# Antibody substitutions against FK506-binding protein 2

The surface this antibody Fv covers is mostly loop, with short stretches of strand and helix. It belongs to the FKBP-type PPIase domain of FK506-binding protein 2 from Kluyveromyces lactis.

Target sequence: GDVVSVHYTGKLRDSGEIFDSSYNRGVPIQFKLGYSQVISGWDQGILGMCIGEGRTLHIPSELGYGSRGAGSVIPPDADLIFETELVDIQ

Starting antibody: VH: QVQLVQSGAEVKKPGASVKVSCKASGYTFTDFQIHWVRQAPGQGLEWMGRILAKNGNTKYAPRLQDRVTMTRDTSTSTVYMELSSLRSEDTAVYYCARGQLYGLDYWGQGTTVTVSS VL: DVVMTQSPLSLPVTLGQPASISCKSSQSLEDNDGNNDLNWFQQRPGQSPRRLIYWASNRDSGVPDRFSGSGSGTDFTLKISRVEAEDVGVYYCMQDDWESSTFGQGTRLEIK

Modelled complex:
Amino acid sequence: GDVVSVHYTGKLRDSGEIFDSSYNRGVPIQFKLGYSQVISGWDQGILGMCIGEGRTLHIPSELGYGSRGAGSVIPPDADLIFETELVDIQ
Amino acid sequence: QVQLVQSGAEVKKPGASVKVSCKASGYTFTDFQIHWVRQAPGQGLEWMGRILAKNGNTKYAPRLQDRVTMTRDTSTSTVYMELSSLRSEDTAVYYCARGQLYGLDYWGQGTTVTVSS
Amino acid sequence: DVVMTQSPLSLPVTLGQPASISCKSSQSLEDNDGNNDLNWFQQRPGQSPRRLIYWASNRDSGVPDRFSGSGSGTDFTLKISRVEAEDVGVYYCMQDDWESSTFGQGTRLEIK
Repeated sequence: GDVVSVHYTGKLRDSGEIFDSSYNRGVPIQFKLGYSQVISGWDQGILGMCIGEGRTLHIPSELGYGSRGAGSVIPPDADLIFETELVDIQ
Repeated sequence: QVQLVQSGAEVKKPGASVKVSCKASGYTFTDFQIHWVRQAPGQGLEWMGRILAKNGNTKYAPRLQDRVTMTRDTSTSTVYMELSSLRSEDTAVYYCARGQLYGLDYWGQGTTVTVSS
Repeated sequence: DVVMTQSPLSLPVTLGQPASISCKSSQSLEDNDGNNDLNWFQQRPGQSPRRLIYWASNRDSGVPDRFSGSGSGTDFTLKISRVEAEDVGVYYCMQDDWESSTFGQGTRLEIK
């Protein structure tokens, strides 16, 4: 239920291709944890992190973007790797 | 700051080829895709294809796939789009644009290609 | 093979009045999380396109709050609450997926 600020880099597991990174934007993403504002692999994987903690999330496609993928960068059925850092809890 | 700077205007005859460059700066080139979009005079935008900067993998619009080739040079952070067997209907402004999860966020200035006999 | 259809194609508007542009896709753009990969661009006369809205409703940095996007599935709308002179141009919706990107035909906004 907390509002969290997270820095991240997301990669496709199979190719290592980066599809998104908050570091390229210079600001962390903010969202309310557990409220489906992010992919379910994040709601599950970020739970219990401490401020300053880094965590590598290995997200199977069903907890990511599934069979549809996302935009031009995430193919159908893609497994994802996120390198995350919890920056703040509000 | 992110910039995409394209090569200059081209005038070509039907049947020739054109190669347009797009030099990227101000970001990590290999983290993003480059898309090519063209616009014929007085017309809307037509997506041509895209290339993944890191590995060079491409997807092309079906209408153009037999004539378009995209390549990149990571050492110069430059993408190239080559269109062969030019026809008069290929006269257009050709744009490169940076692609990521959230669509096409930065666009080049455009390169005018005129195909005339 | 997604087709994007905009309406109207020509939109004359009185300064200070609202404007609304419709975009319909031939297939649902909604992903597993309820997000929609639909973008809006503005092309001012003589300029390259500029992104206004990404994922149907998120304003890009520096875009005035008089611009808003809404919709889901196959039906999307771009609204300008009070049209200003600088808003003259052509507006495009675009869908993105792994295989291809597709633009609508464009909507020309003019001040009447």

All structures and outcomes here are computed, and none is confirmed by experiment. Antibody residues carry HC or LC for the heavy or light chain, and residues without a prefix belong to the target. Numbering runs sequentially along each chain. Each round modifies the baseline, the best design so far.

## LC D96→L

LC D96, in CDR-L3, rests against the target's loop residues G71 and S72. Is the leucine variant predicted to bind more strongly?

Yes, it appears to bind far more strongly, and it becomes the baseline. Leucine touches the same residues, so the likely benefit is removing a charge that is costly to shield from water. Contacts also shift elsewhere: LC D33 gains a hydrogen bond to the I39 backbone, while HC Y102 loses its bond to D20.

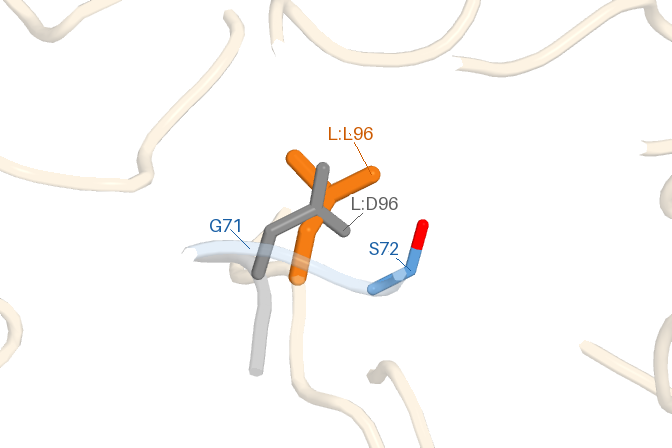
LC D96→L beside G71 and S72, with the old side chain gray, the new one orange and target residues blue. In every panel, a dashed line is a polar contact in that particular model; only those that persist from model to model count as bonds in the text.

## HC D31→W

HC D31, in CDR-H1, hydrogen-bonds to the helical residue N24. Does tryptophan reduce predicted affinity?

Yes, affinity seems to decrease, so the baseline stands. The ring lies against I18 and N24 without making that hydrogen bond, suggesting that bulk is a poor replacement for a polar partner here.

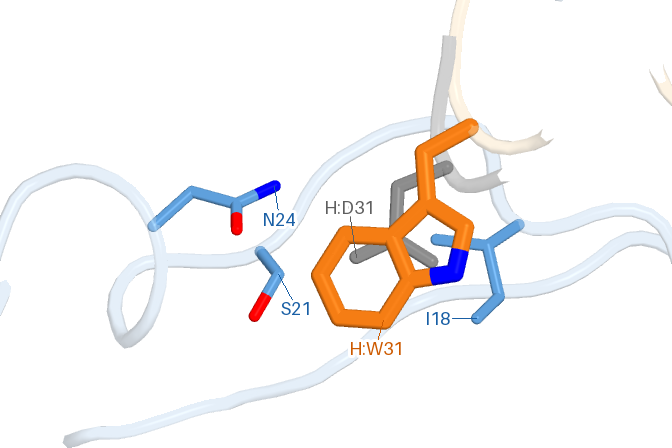
HC D31→W with I18, S21 and N24.

## HC L52→N and LC W98→M

HC L52 touches E17. LC W98 contacts L12, V73 and P75, and its backbone bonds to that of G71. With asparagine and methionine in their respective places, should we expect improvement?

No, expect a large decline, and neither substitution is kept. HC N52 hydrogen-bonds to E17, while LC M98 retains the backbone bond and lies along S72 through P75 but misses L12. Losing the broad aromatic ring may matter, though the two effects cannot be separated.

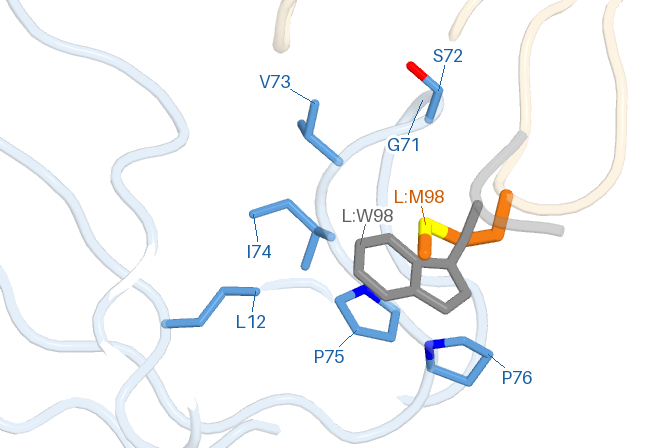
LC W98→M with L12 and the loop from G71 to P76.

## HC R50→Y

HC R50, in CDR-H2, only grazes S72. Which direction does predicted binding move with tyrosine?

Downward, so arginine stays. Tyrosine presses against S72 and hydrogen-bonds to its backbone, but LC L96 loses its own contact with S72. The ring may disturb a better arrangement around this loop.

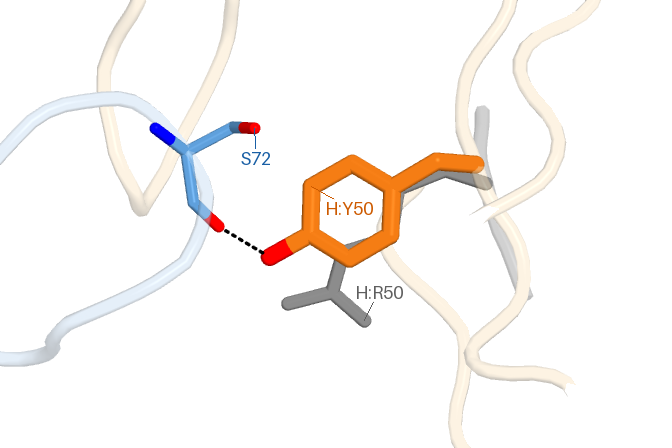
HC R50→Y beside S72.

## LC D33→Q

LC D33, in CDR-L1, touches I39 and Y65 and hydrogen-bonds to the I39 backbone. Does glutamine leave modelled binding intact?

Yes, and it improves it, giving a new baseline. Glutamine makes the same contacts, while LC N32 gains a hydrogen bond to the G64 backbone and LC D37 a salt bridge with R68. A neutral amide plausibly suits these largely nonpolar neighbours better than a carboxylate does.

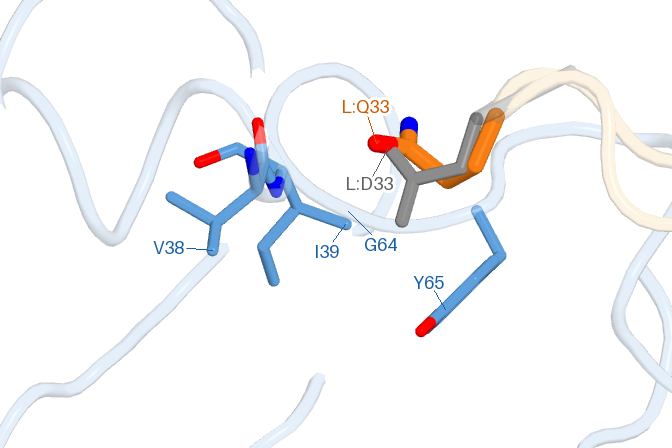
LC D33→Q with V38, I39, G64 and Y65.

## LC D97→S

LC D97 has only glancing contact with R68, G71 and S72. Relative to the baseline, is the serine variant predicted to be tighter or looser?

Neither; computed affinity is about the same, and aspartate stays. Serine also just brushes G71 and S72, so the charge seems to contribute little.

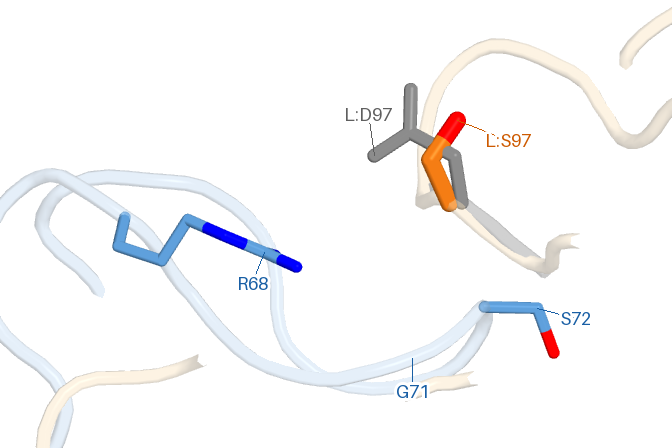
LC D97→S near R68, G71 and S72.

## HC Q100→T

HC Q100, in CDR-H3, leans on the strand residue F19. Is the threonine variant predicted to bind more strongly?

Yes, it appears to, and it becomes the baseline. Threonine itself only skims S72 and V73. However, HC Q33 now rests against S72, HC L101 reaches A70, and HC Y102 hydrogen-bonds to D20. The shorter side chain may let its neighbours settle closer.

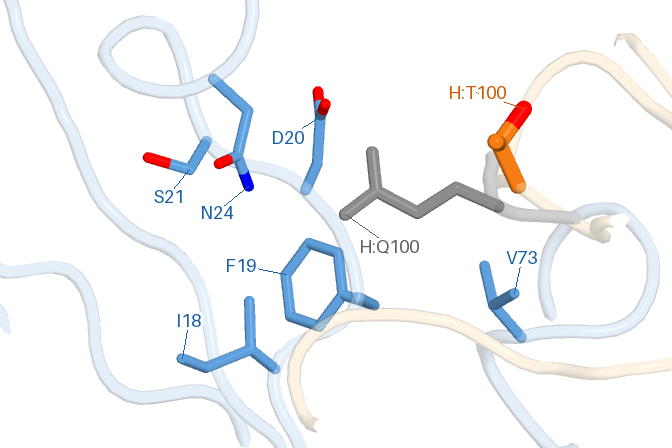
HC Q100→T with I18, F19, D20 and V73.

## HC L52→F and LC D37→H

HC L52 touches E17, while LC D37 contacts G71 and hydrogen-bonds to its backbone. Does changing them to phenylalanine and histidine reduce predicted affinity?

No, affinity seems to increase, and both are carried forward. HC F52 spans E17 and I18, and LC H37 covers A70 and G71 without the hydrogen bond. HC R50 gains a bond to the S72 backbone, and HC N55 to E17. The rings may cover these loops more fully, but neither can be credited alone.

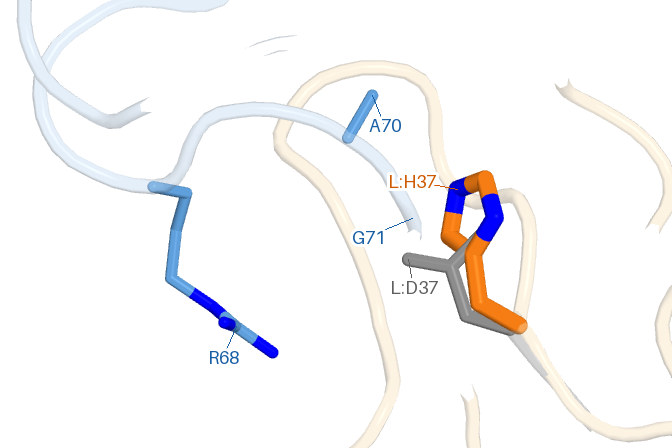
LC D37→H with R68, A70 and G71.

## LC D31→E

LC D31 sits against Y65. If we introduce glutamate, should we expect the binder to improve?

No, expect no meaningful change, and the baseline stands. Glutamate keeps the charge and the Y65 contact, and its added reach to A70 apparently brings little.

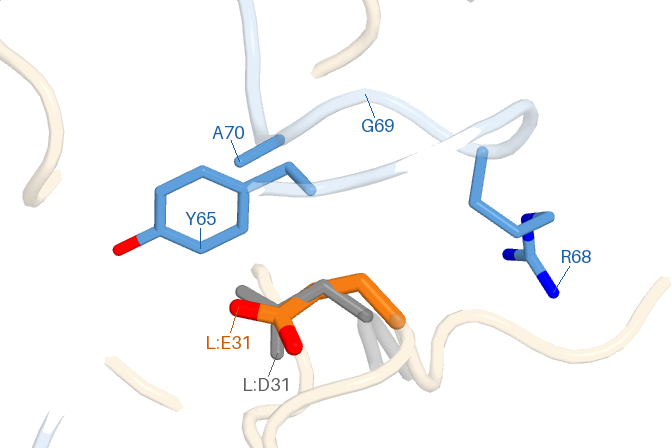
LC D31→E with Y65, R68, G69 and A70.

## LC L29→E

LC L29 scarcely reaches R68. Which direction does computed binding move with glutamate?

Nowhere; it stays about level, and leucine remains. Glutamate hardly engages R68 either, despite their opposite charges. LC D97 gains a salt bridge to R68 as the LC E30 backbone loses its bond to it, changes that may cancel.

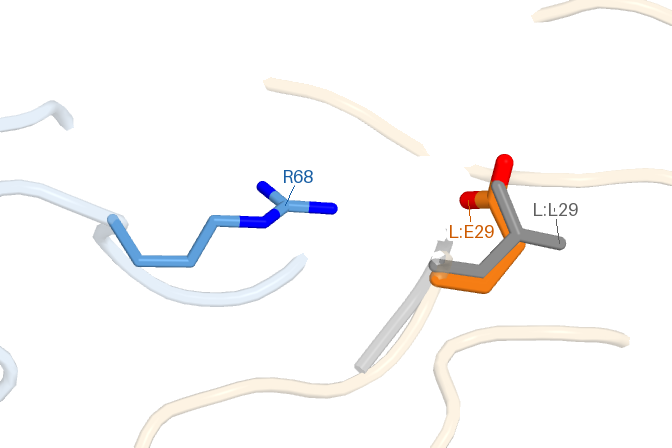
LC L29→E near R68.

## LC Q33→S and LC L96→T

LC Q33 lies against I39 and Y65, and LC L96 against S72. Do serine and threonine, respectively, leave predicted binding intact?

No, they impair it, and both are dropped. LC S33 falls almost out of contact, while LC T96 touches G71 instead of S72. The smaller side chains probably fill their sites less well, though either could account for the loss.

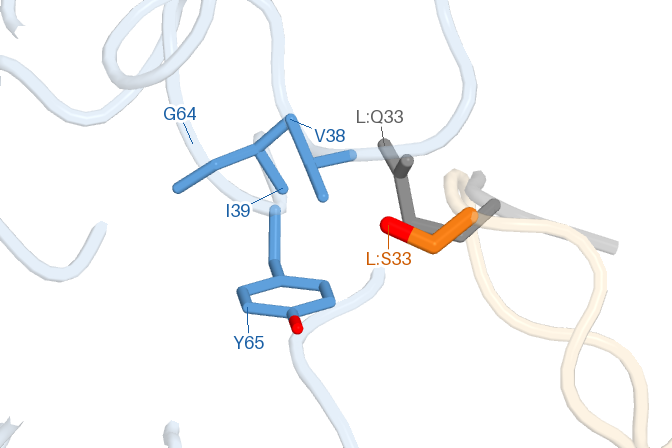
LC Q33→S with V38, I39, G64 and Y65.

## HC F52→L and LC L96→D

HC F52 covers E17 and I18, and LC L96 meets S72. With both starting residues restored, is the variant predicted to be tighter or looser than the baseline?

Much looser, so the baseline holds. HC L52 misses I18, LC D96 still meets S72, and HC R50 loses its hold on S72. The first round suggests that the returning charge is costly, although this pair does not reveal each substitution's share.

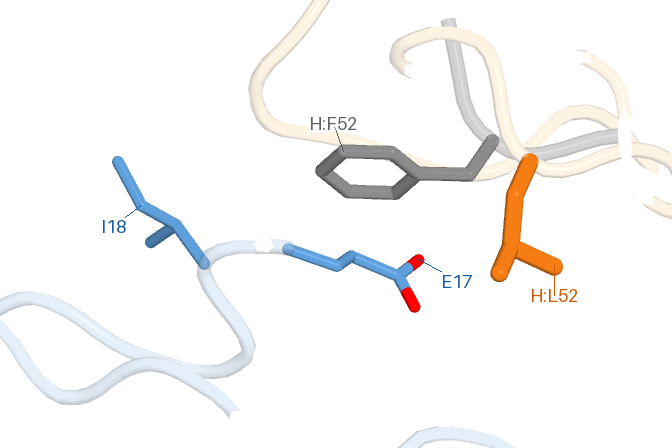
HC F52→L beside E17 and I18.

## LC D97→P

LC D97 lightly brushes G71 and S72. Is the proline variant predicted to bind more strongly?

No, it appears to bind far more weakly and is set aside. Its own contacts remain faint and do not explain the drop. LC L96 gains a backbone bond with S72, but heavy-chain contacts with E17, I18 and S72 are lost. Since serine is tolerated, proline's rigid backbone may be distorting CDR-L3.

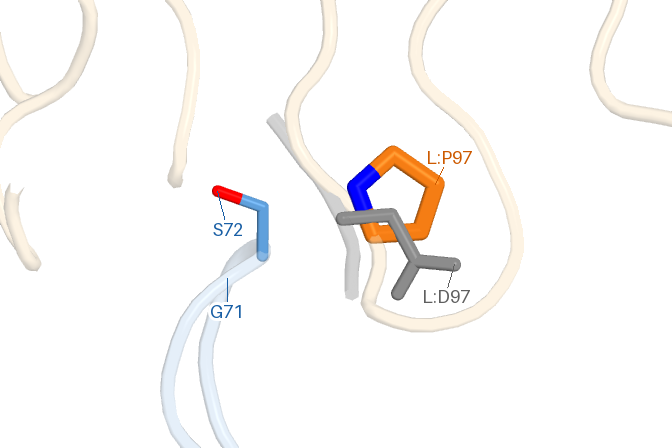
LC D97→P near G71 and S72.

## LC S28→Q and LC W98→N

The LC S28 backbone hydrogen-bonds to R68. LC W98 covers L12 and S72 through P76, with a backbone bond to G71. Does changing them to glutamine and asparagine reduce predicted affinity?

Yes, affinity seems to decrease, and neither is kept. LC Q28 only grazes R68. LC N98 keeps the G71 bond and adds another to the S72 backbone, but its packing shrinks to P75. Lost nonpolar coverage is a plausible cause, though the other substitution may contribute.

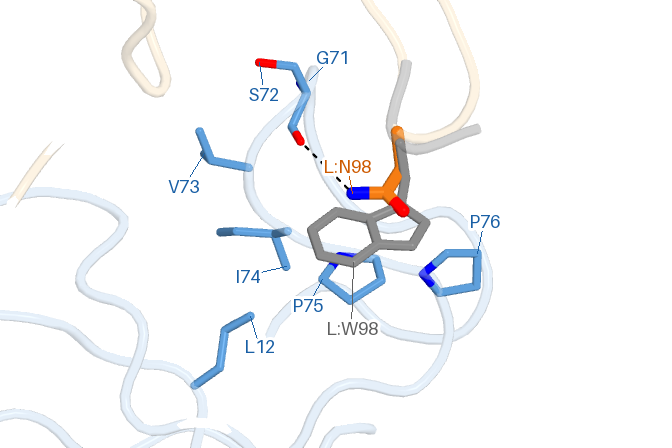
LC W98→N with L12 and the loop from G71 to P76.

## HC T100→L

HC T100 makes only marginal contact with S72 and V73. If we introduce leucine, should we expect improvement?

No, expect a steep decline, so threonine stays. Leucine reaches I18, F19 and V73, but HC Q33 loses contact with V73, HC F52 with I18, and HC L101 with A70. As with glutamine, a larger side chain seems to crowd out its neighbours.

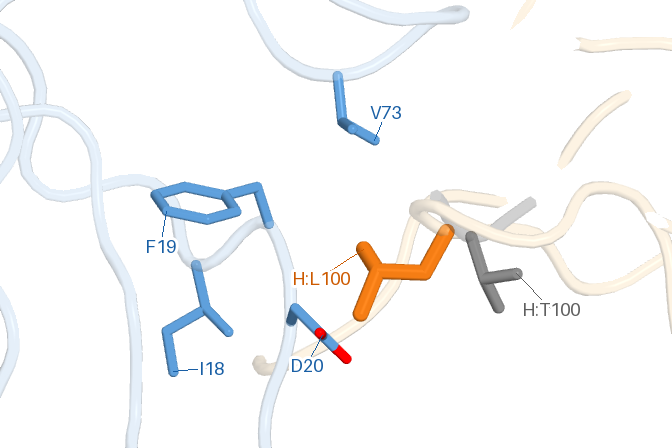
HC T100→L with I18, F19, D20 and V73.

## What the target wants from a binder

The best design carries LC D96→L, LC D33→Q, HC Q100→T, HC L52→F and LC D37→H. It ranks far above the start, and its interface is predicted with confidence.

Final antibody: VH: QVQLVQSGAEVKKPGASVKVSCKASGYTFTDFQIHWVRQAPGQGLEWMGRIFAKNGNTKYAPRLQDRVTMTRDTSTSTVYMELSSLRSEDTAVYYCARGTLYGLDYWGQGTTVTVSS VL: DVVMTQSPLSLPVTLGQPASISCKSSQSLEDNQGNNHLNWFQQRPGQSPRRLIYWASNRDSGVPDRFSGSGSGTDFTLKISRVEAEDVGVYYCMQLDWESSTFGQGTRLEIK

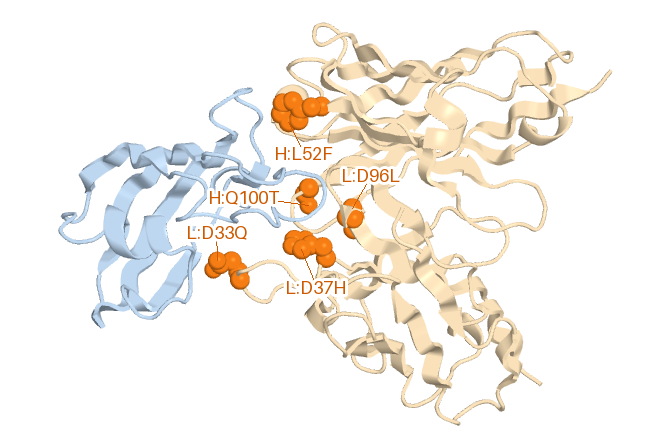
The final complex, with the target pale blue, the binder pale orange and side chains that differ from the start as orange spheres.

Along the loop from A70 to P76, the predictions favor nonpolar leucine at LC 96, alongside the broad tryptophan at LC 98, whose backbone bonds to G71. Against I39 and Y65 they favor neutral glutamine at LC 33. Phenylalanine at HC 52 and histidine at LC 37 are favored as a pair. A compact threonine does best at HC 100, probably leaving HC L101 and HC Y102 room to engage D20, while aspartate at HC 31 supplies a polar partner for N24.

The predictions argue against aspartate at LC 96, proline at LC 97, leucine at HC 100, tryptophan at HC 31 and tyrosine at HC 50. Smaller residues at LC 98 also fare poorly, though they appear only in paired substitutions. On this surface, a side chain's added contacts seem to help little when they cost its neighbours theirs.